The target was the hemerythrin HHE cation-binding protein from Acidiferrobacter.

Target sequence: MRIGEKGERGGPGFDDPLGLLAACHERIQGHCATLVRLAAHVRIHGGDGEARVAAARVHHYFAQAGRWHHEDEERDLAPLLGHHGDPALTALVARLMTEHRALEQAYASLEPVLRALPAAPGDVPIEPYVSLMRAHMAAENTMLLPRARALLAPSEITALGRAMAARRGVTIPGP

Starting nanobody, numbered sequentially along the chain: QVQLVESGGGLVQPGRSLRLSCAASGYTVRDYAMAWYRQAPGKQRELVASILAVDFTKYADSVKGRFTISRDNGKNTVYLQMNSLKPEDTAVYYCNVFFGRYWGQGTQVTVSS

Here is the predicted structure of the unmutated complex.
């Protein structure tokens, strides 16, 4: 039996914040796949209407939900783990937070091209971003999130969920 | 630019109390998990207490029950109330956000007879 739908919708809710983080990784992977398809399309057909719609969807996601995801990890999850950490976990968390800065830099180089795709066939420089993001999410899914699930107490899970909901302007009833 | 100014330290006898303050600029303390750290001579800086944006607090085992972290969002200030102080609490105390790269001068706490 898996946790039911988040509130009145499917998938994890704020009562399963680690599940939400993993679900965000699934969505991010979907956008990475879209970037790969976009680059292939633009190489042959240029930045036509179809390409611009796909680019806008990816940009819209990373301008808001993608940023919230990194803030969830940096401002809420990592601090909670900071009181549980052995040296290896502490080093892992620090590495992953540093990777967030590298991802921001990689996206900053990609973002202007997504917003103004050239009409002529050409390259969209997606590889530095997509490669780094996929490796980053793999590390979080296989190393960070399992350790968090093993170490965080129920009260810490509740605090994480409340912090994530607050960031999104969602009200969660008290305990 | 980020500035963190710690104050309230001093020399006190064992069993006494001190209240540390951290005035922040460049960070809005409401929006970050804020923490107090300490560093004794020759030792690595260690996490002492933290407070999340939703006021969830955590403490190192060595200070649990004796120290209380709090914040005043209106003053953009974080506090550490330290009760029942012990000689092993002697250290320079710092505040920061998690993974912050810039540190203030800290405030010295010395617990000695």
């Amino acid at each position: 039996m898996r946790i039911g739908e988040k509130g009145e919708r499917g998938g994890p809710g704020f009562d399963d914040p680690l599940g939400l983080l993993a679900a965000c990784h699934e969505r991010i992977q979907g956008h990475c796949a879209t970037l790969v398809r976009l680059a292939a399309h633009v190489r042959i057909h240029g930045g036509d209407g179809e390409a611009r719609v796909a680019a806008a969807r990816v940009h819209h996601y990373f301008a808001q939900a993608g940023r919230w995801h990194h803030e969830d990890e940096e401002r809420d999850l990592a601090p909670l783990l900071g009181h549980h950490g052995d040296p290896a976990l502490t080093a892992l968390v620090a590495r992953l937070m540093t990777e967030h800065r590298a991802l921001e830099q990689a996206y900053a180089s990609l973002e202007p091209v997504l917003r103004a795709l050239p009409a002529a066939p050409g390259d969209v420089p997606i590889e530095p971003y997509v490669s780094l993001m996929r490796a980053h999410m793999a590390a979080e899914n296989t190393m960070l999130l399992p350790r968090a699930r093993a170490l965080l107490a129920p009260s810490e899970i509740t605090a994480l969920g409340r912090a994530m909901a607050a960031r999104r302007g969602v009200t969660i009833p008290g305990p | 630019q980020v500035q963190l100014v710690e104050s309230g330290g001093g020399l006190v006898q064992p069993g006494r109390s001190l209240r540390l303050s951290c005035a922040a600029s460049g960070y809005t303390v409401r929006d970050y998990a804020m923490a107090w750290y300490r560093q004794a001579p020759g030792k690595q800086r260690e996490l002492v207490a933290s407070i999340l944006a939703v006021d969830f607090t955590k403490y190192a085992d060595s200070v649990k029950g004796r120290f209380t972290i709090s914040r005043d969002n209106g003053k953009n200030t974080v506090y550490l109330q330290m009760n029942s102080l012990k000689p092993e609490d002697t250290a320079v105390y710092y505040c920061n956000v998690f993974f912050g790269r810039y540190w203030g001068q800290g405030t010295q706490v010395t617990v000695s007879s």

All structures and changes in binding described here were predicted by computation, not observed experimentally.

The first variant, aspartate 31 to tryptophan in CDR1, was predicted to underperform the starting design by a wide margin. Both residues only grazed target Arg75, so the contacts did not explain the loss, although a large aromatic ring may have been poorly suited to a site offering it so little surface. The starting design remained the parent sequence.

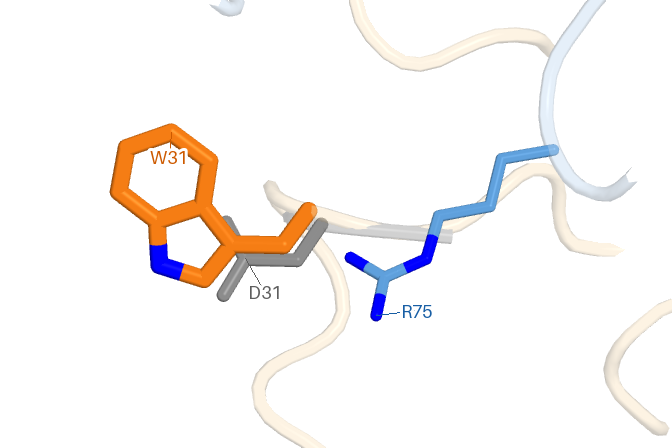
Aspartate 31 to tryptophan beside target Arg75, with the old side chain in gray, the new one in orange and the target in blue. The close-ups each come from a single predicted structure, whose polar contacts are dashed; the text follows the consensus of the predictions, so the two can differ.

Relative to the parent sequence, changing phenylalanine 99 to isoleucine in CDR3 made the nanobody a much poorer predicted binder. The ring had lain against target Ala78, Val93, Ala94 and Met97, whereas isoleucine reached only Ala78 and was apparently too short to span this hydrophobic patch. Binder Tyr32 gained a hydrogen bond to target Arg75, but binder Lys58 lost its packing against target Glu156, and the Arg101 residues of the two chains brought like charges together.

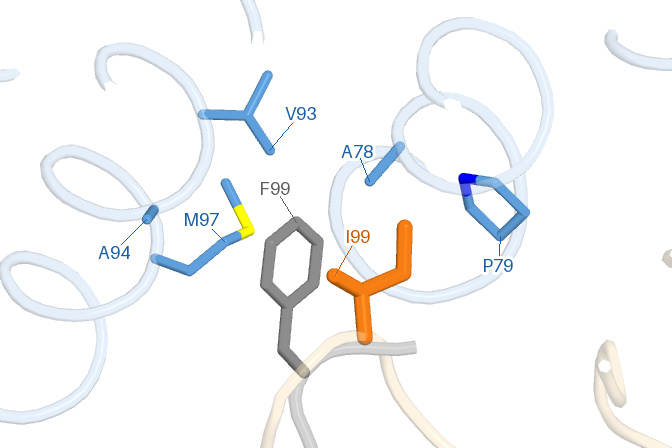
Phenylalanine 99 to isoleucine, with target Ala78, Val93, Ala94 and Met97.

On changing tyrosine 32 to leucine in CDR1, computed affinity decreased sharply. Leucine still rested against target Arg75, but the CDR3 contacts changed: binder Phe98 exchanged target Pro79 for Arg75, and binder Phe99 lost target Ala94 and Met97. The tyrosine may therefore have helped to position the neighbouring loop.

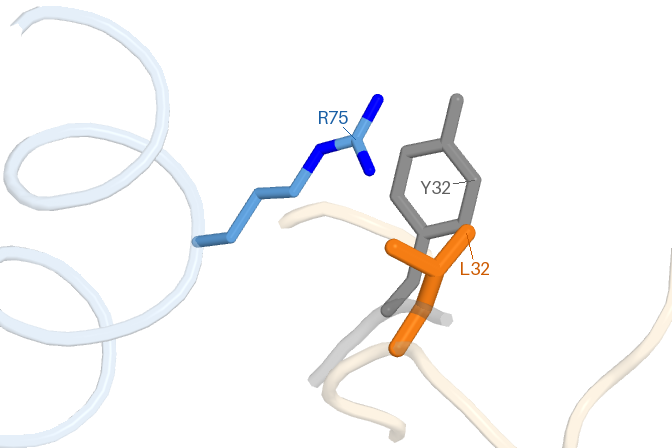
Tyrosine 32 to leucine beside target Arg75.

The substitution of phenylalanine 98 to methionine in CDR3 was predicted roughly to match the parent sequence, and was not retained. The flexible side chain kept the contact with target Pro79 and added Gly82. This gain was perhaps offset elsewhere, since binder Leu47 lost target Gly82 and binder Phe99 lost target Ala94.

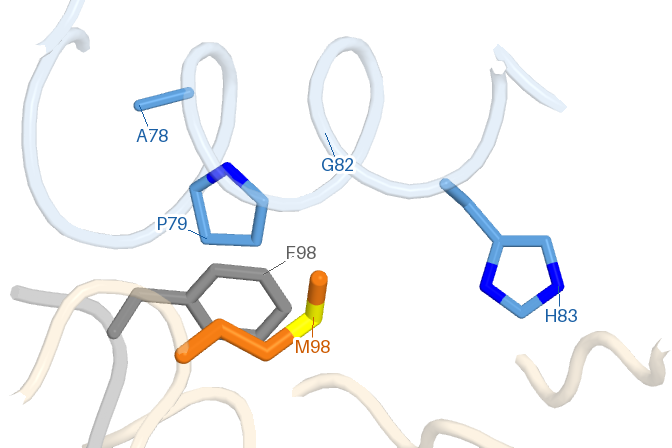
Phenylalanine 98 to methionine, with target Ala78, Pro79, Gly82 and His83.

Compared with the parent sequence, alanine 53 to isoleucine in CDR2 gave a better predicted binder. Alanine had made no consistent contact, while isoleucine reached target Ala163, and binder Leu52 additionally met target Pro79. The larger side chain probably extended the buried nonpolar surface. This variant became the parent sequence.

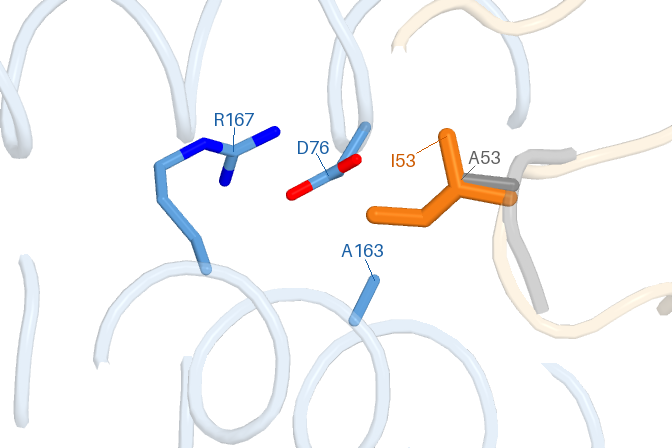
Alanine 53 to isoleucine, with target Asp76, Ala163 and Arg167.

As a result of changing alanine 33 to isoleucine in CDR1, predicted affinity fell steeply. The alanine methyl group had sat against target Pro79, and the variant could not be placed reliably on the target. Unlike position 53, this site was already in contact and probably had no room for a branched side chain.

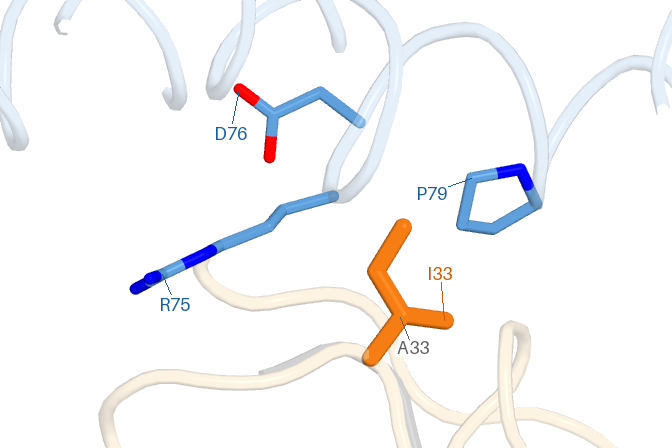
Alanine 33 to isoleucine, superimposed on the parent pose, with target Arg75, Asp76 and Pro79.

The variant carrying leucine 52 to aspartate in CDR2 was computed to fall far short of the parent sequence. Leucine had contacted target Pro79, Leu80 and Ala159, and no dependable binding mode emerged with aspartate. Burying a carboxylate among these nonpolar residues would be expected to strip it of water without supplying polar partners.

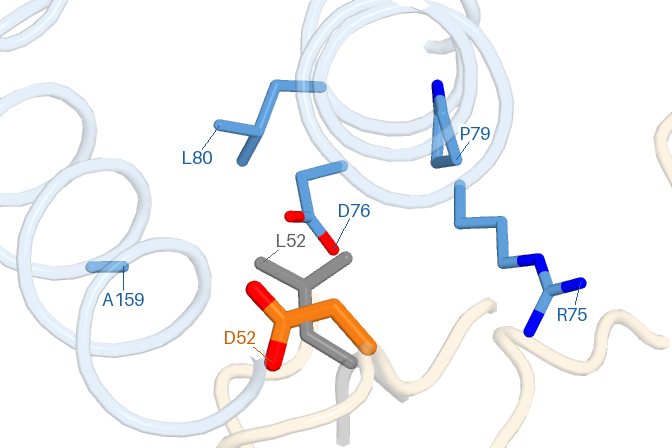
Leucine 52 to aspartate, superimposed on the parent pose, with target Asp76, Pro79, Leu80 and Ala159.

Relative to the parent sequence, tyrosine 59 to serine in CDR2 made the nanobody a better predicted binder, and the substitution was carried forward alongside Ile53. Each residue made only marginal contact with target His83, which left the improvement unexplained.

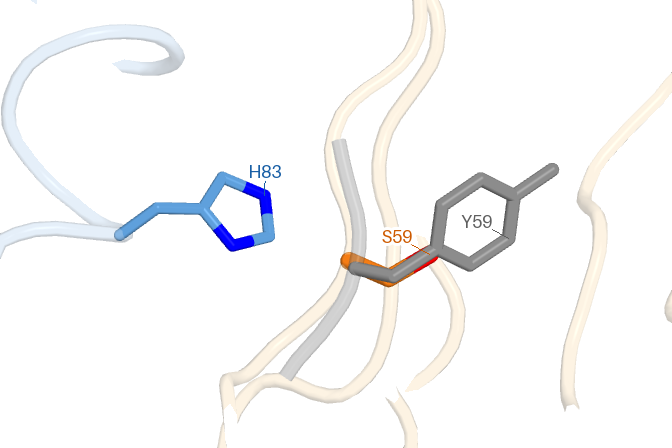
Tyrosine 59 to serine beside target His83.

With the change of phenylalanine 56 to glutamine in CDR2, modelled affinity dropped greatly. The ring had covered target Leu80, Ser155, Glu156 and Ala159, bridging two helical segments, and the position of the variant on the target was uncertain. A flexible polar amide presumably could not replace that broad, flat packing surface.

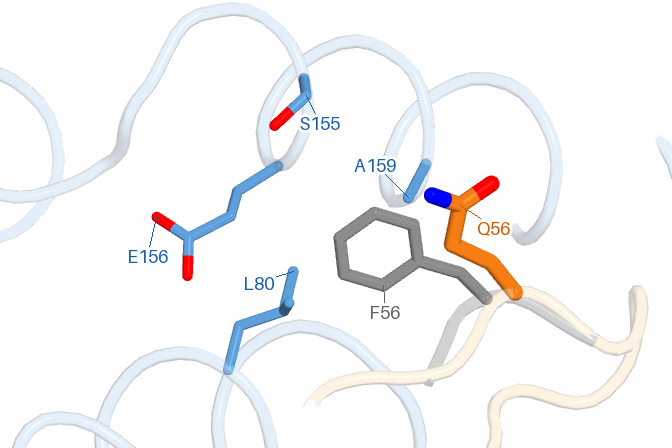
Phenylalanine 56 to glutamine, with target Leu80, Ser155, Glu156 and Ala159.

The substitution of valine 54 to alanine in CDR2 was predicted to perform far below the parent sequence. Valine had leaned on target Arg162 and Ala163, but alanine only brushed Ala159 and the nanobody shifted. Binder Asp31 lost a backbone hydrogen bond that the parent made to target Arg75, and framework Leu47 left target Gly82 and His83. New contacts from binder Tyr32, Leu52 and Ile53 to target Arg75, His83 and Asp76, respectively, apparently did not compensate, suggesting that valine helped to seat the whole interface.

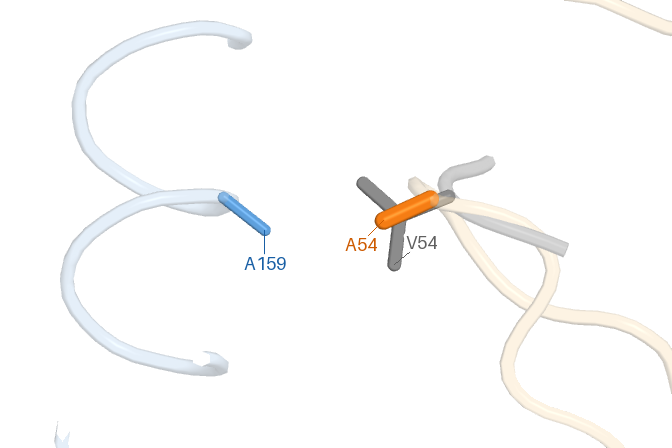
Valine 54 to alanine near target Ala159, with the parent superimposed on the variant pose.

Against the parent sequence, serine 59 to leucine gave an approximately equivalent predicted binder, and serine was kept. Leucine, too, scarcely reached target His83. Since a small polar residue and a larger nonpolar one fared alike, the earlier gain may have owed more to removing tyrosine than to introducing serine.

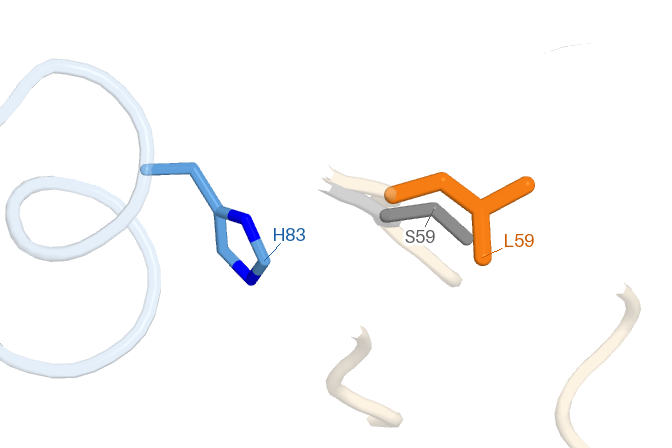
Serine 59 to leucine beside target His83.

On changing phenylalanine 56 to arginine, computed affinity decreased steeply. No reliable pose was found once the ring that covered target Leu80, Ser155, Glu156 and Ala159 was gone. Although arginine could in principle pair with that glutamate, this result and the one for glutamine suggested that nonpolar packing mattered more here than polar or charged interactions.

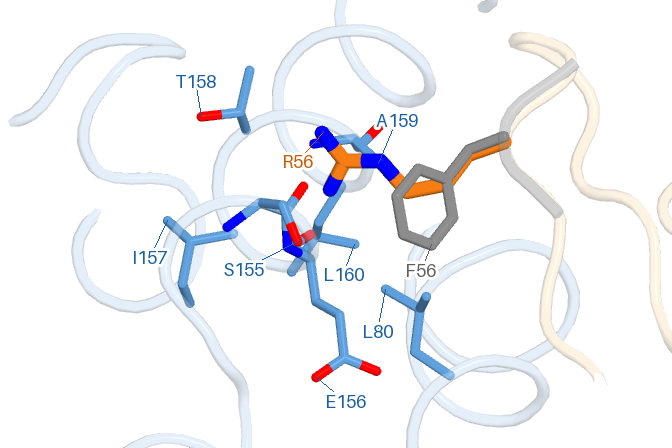
Phenylalanine 56 to arginine, superimposed on the parent pose, with target Leu80, Ser155, Glu156 and Ala159.

The CDR3 variant phenylalanine 98 to tryptophan was predicted to underperform the parent sequence severely. Tryptophan retained target Pro79 and added Ala78 and Gly82, so the contacts alone did not account for the result. As methionine had been tolerated, the larger, rigid indole may have fitted awkwardly against the helix.

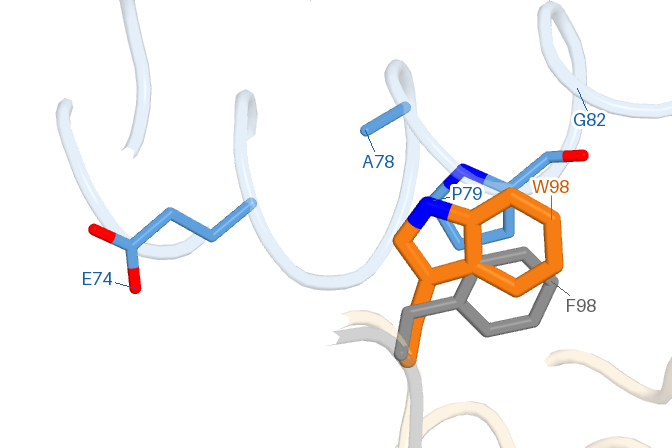
Phenylalanine 98 to tryptophan, with target Glu74, Ala78, Pro79 and Gly82.

Relative to the parent sequence, aspartate 31 to glycine in CDR1 produced a poorer predicted binder. The backbone hydrogen bond to target Arg75 survived, leaving no lost contact to explain the decline. Glycine may have loosened the loop, and, like tryptophan before it, it removed a negative charge near that arginine.

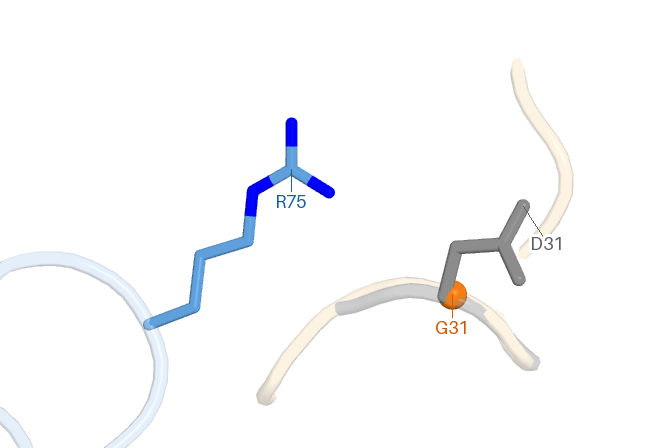
Aspartate 31 to glycine beside target Arg75.

As a result of changing lysine 58 to methionine in CDR2, predicted affinity increased. Lysine had lain against target His83 and Glu156, forming a salt bridge with the latter. Methionine gave up the glutamate, kept His83 and added target Pro79 and Leu80. Salt bridges must repay the cost of desolvating two charges, and hydrophobic packing was probably worth more at this site. The substitution joined the parent sequence.

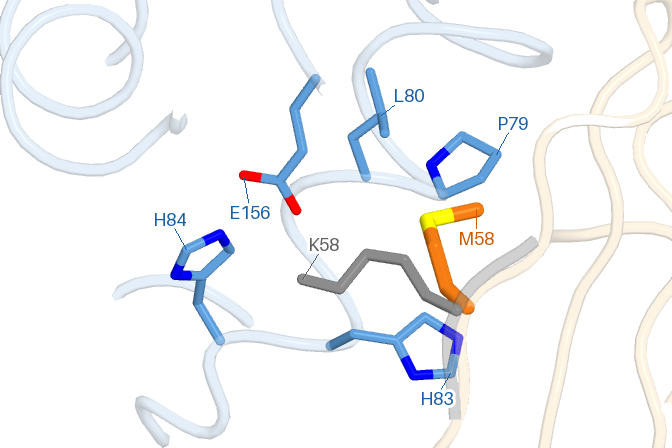
Lysine 58 to methionine, with target Pro79, Leu80, His83 and Glu156.

The variant with valine 54 to leucine was computed to trail far behind this parent sequence. Leucine kept target Arg162 but lost Ala163, while binder Leu52 lost target Ala159 and binder Met58 lost target Pro79. Together with the alanine result, this implied a close steric fit, disturbed by either adding or removing bulk.

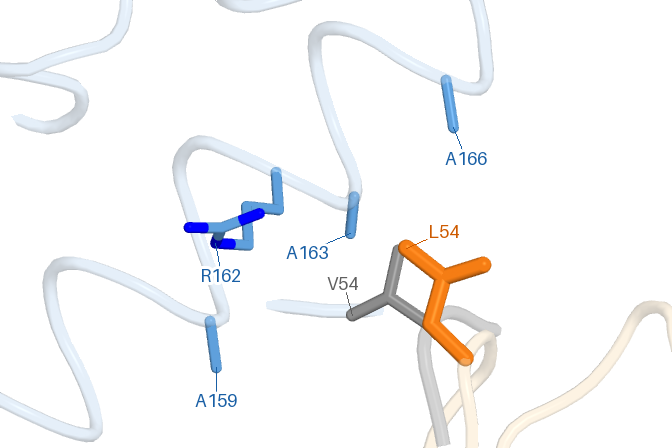
Valine 54 to leucine, with target Ala159, Arg162, Ala163 and Ala166.

Compared with the parent sequence, leucine 52 to methionine yielded a binder of similar predicted strength, and leucine was retained. Methionine preserved the contacts with target Leu80 and Ala159 and exchanged Pro79 for Asp76. In contrast to aspartate, a nonpolar residue of comparable size appeared acceptable.

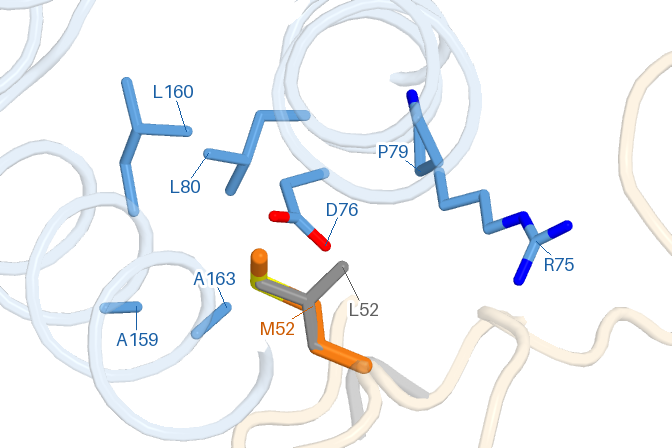
Leucine 52 to methionine, with target Asp76, Pro79, Leu80 and Ala159.

The best design overall combined alanine 53 to isoleucine, lysine 58 to methionine and tyrosine 59 to serine, all in CDR2. It was predicted to bind far better than the starting nanobody, and its interface was modelled with confidence.

Final sequence: QVQLVESGGGLVQPGRSLRLSCAASGYTVRDYAMAWYRQAPGKQRELVASILIVDFTMSADSVKGRFTISRDNGKNTVYLQMNSLKPEDTAVYYCNVFFGRYWGQGTQVTVSS

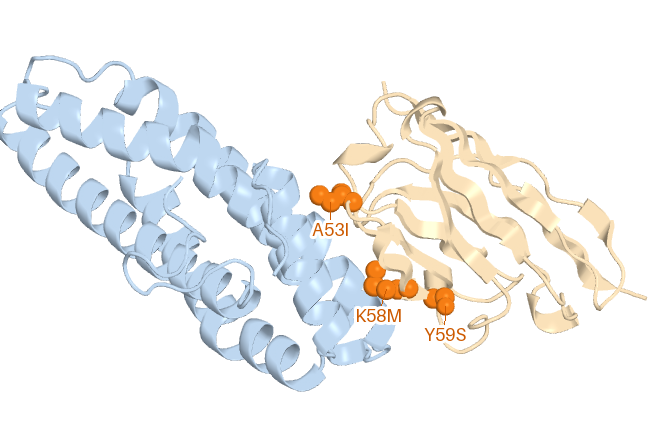
The final complex, with the target in pale blue, the binder in pale orange and the substituted side chains as orange spheres.

Taken together, the predictions favored a closely fitted, largely hydrophobic surface against the target helices around Pro79, Leu80, His83, Ala159 and Ala163. CDR2 of the binder carried much of it, with leucine or methionine at 52, isoleucine at 53, valine at 54, phenylalanine at 56 and methionine at 58, while serine or leucine was preferred to tyrosine at the peripheral position 59. CDR3 was best served by phenylalanine or methionine at 98 and phenylalanine at 99, and CDR1 by Asp31, Tyr32 and the small Ala33. Binder Leu47 and Ser50 also contacted target His83, the serine through a hydrogen bond, but neither was varied. The predictions disfavored aspartate at 52, polar or charged residues at 56, aliphatic replacements for the rings at 32 and 99, loss of the aspartate at 31, extra bulk at 33 or 98, and a change of size in either direction at 54.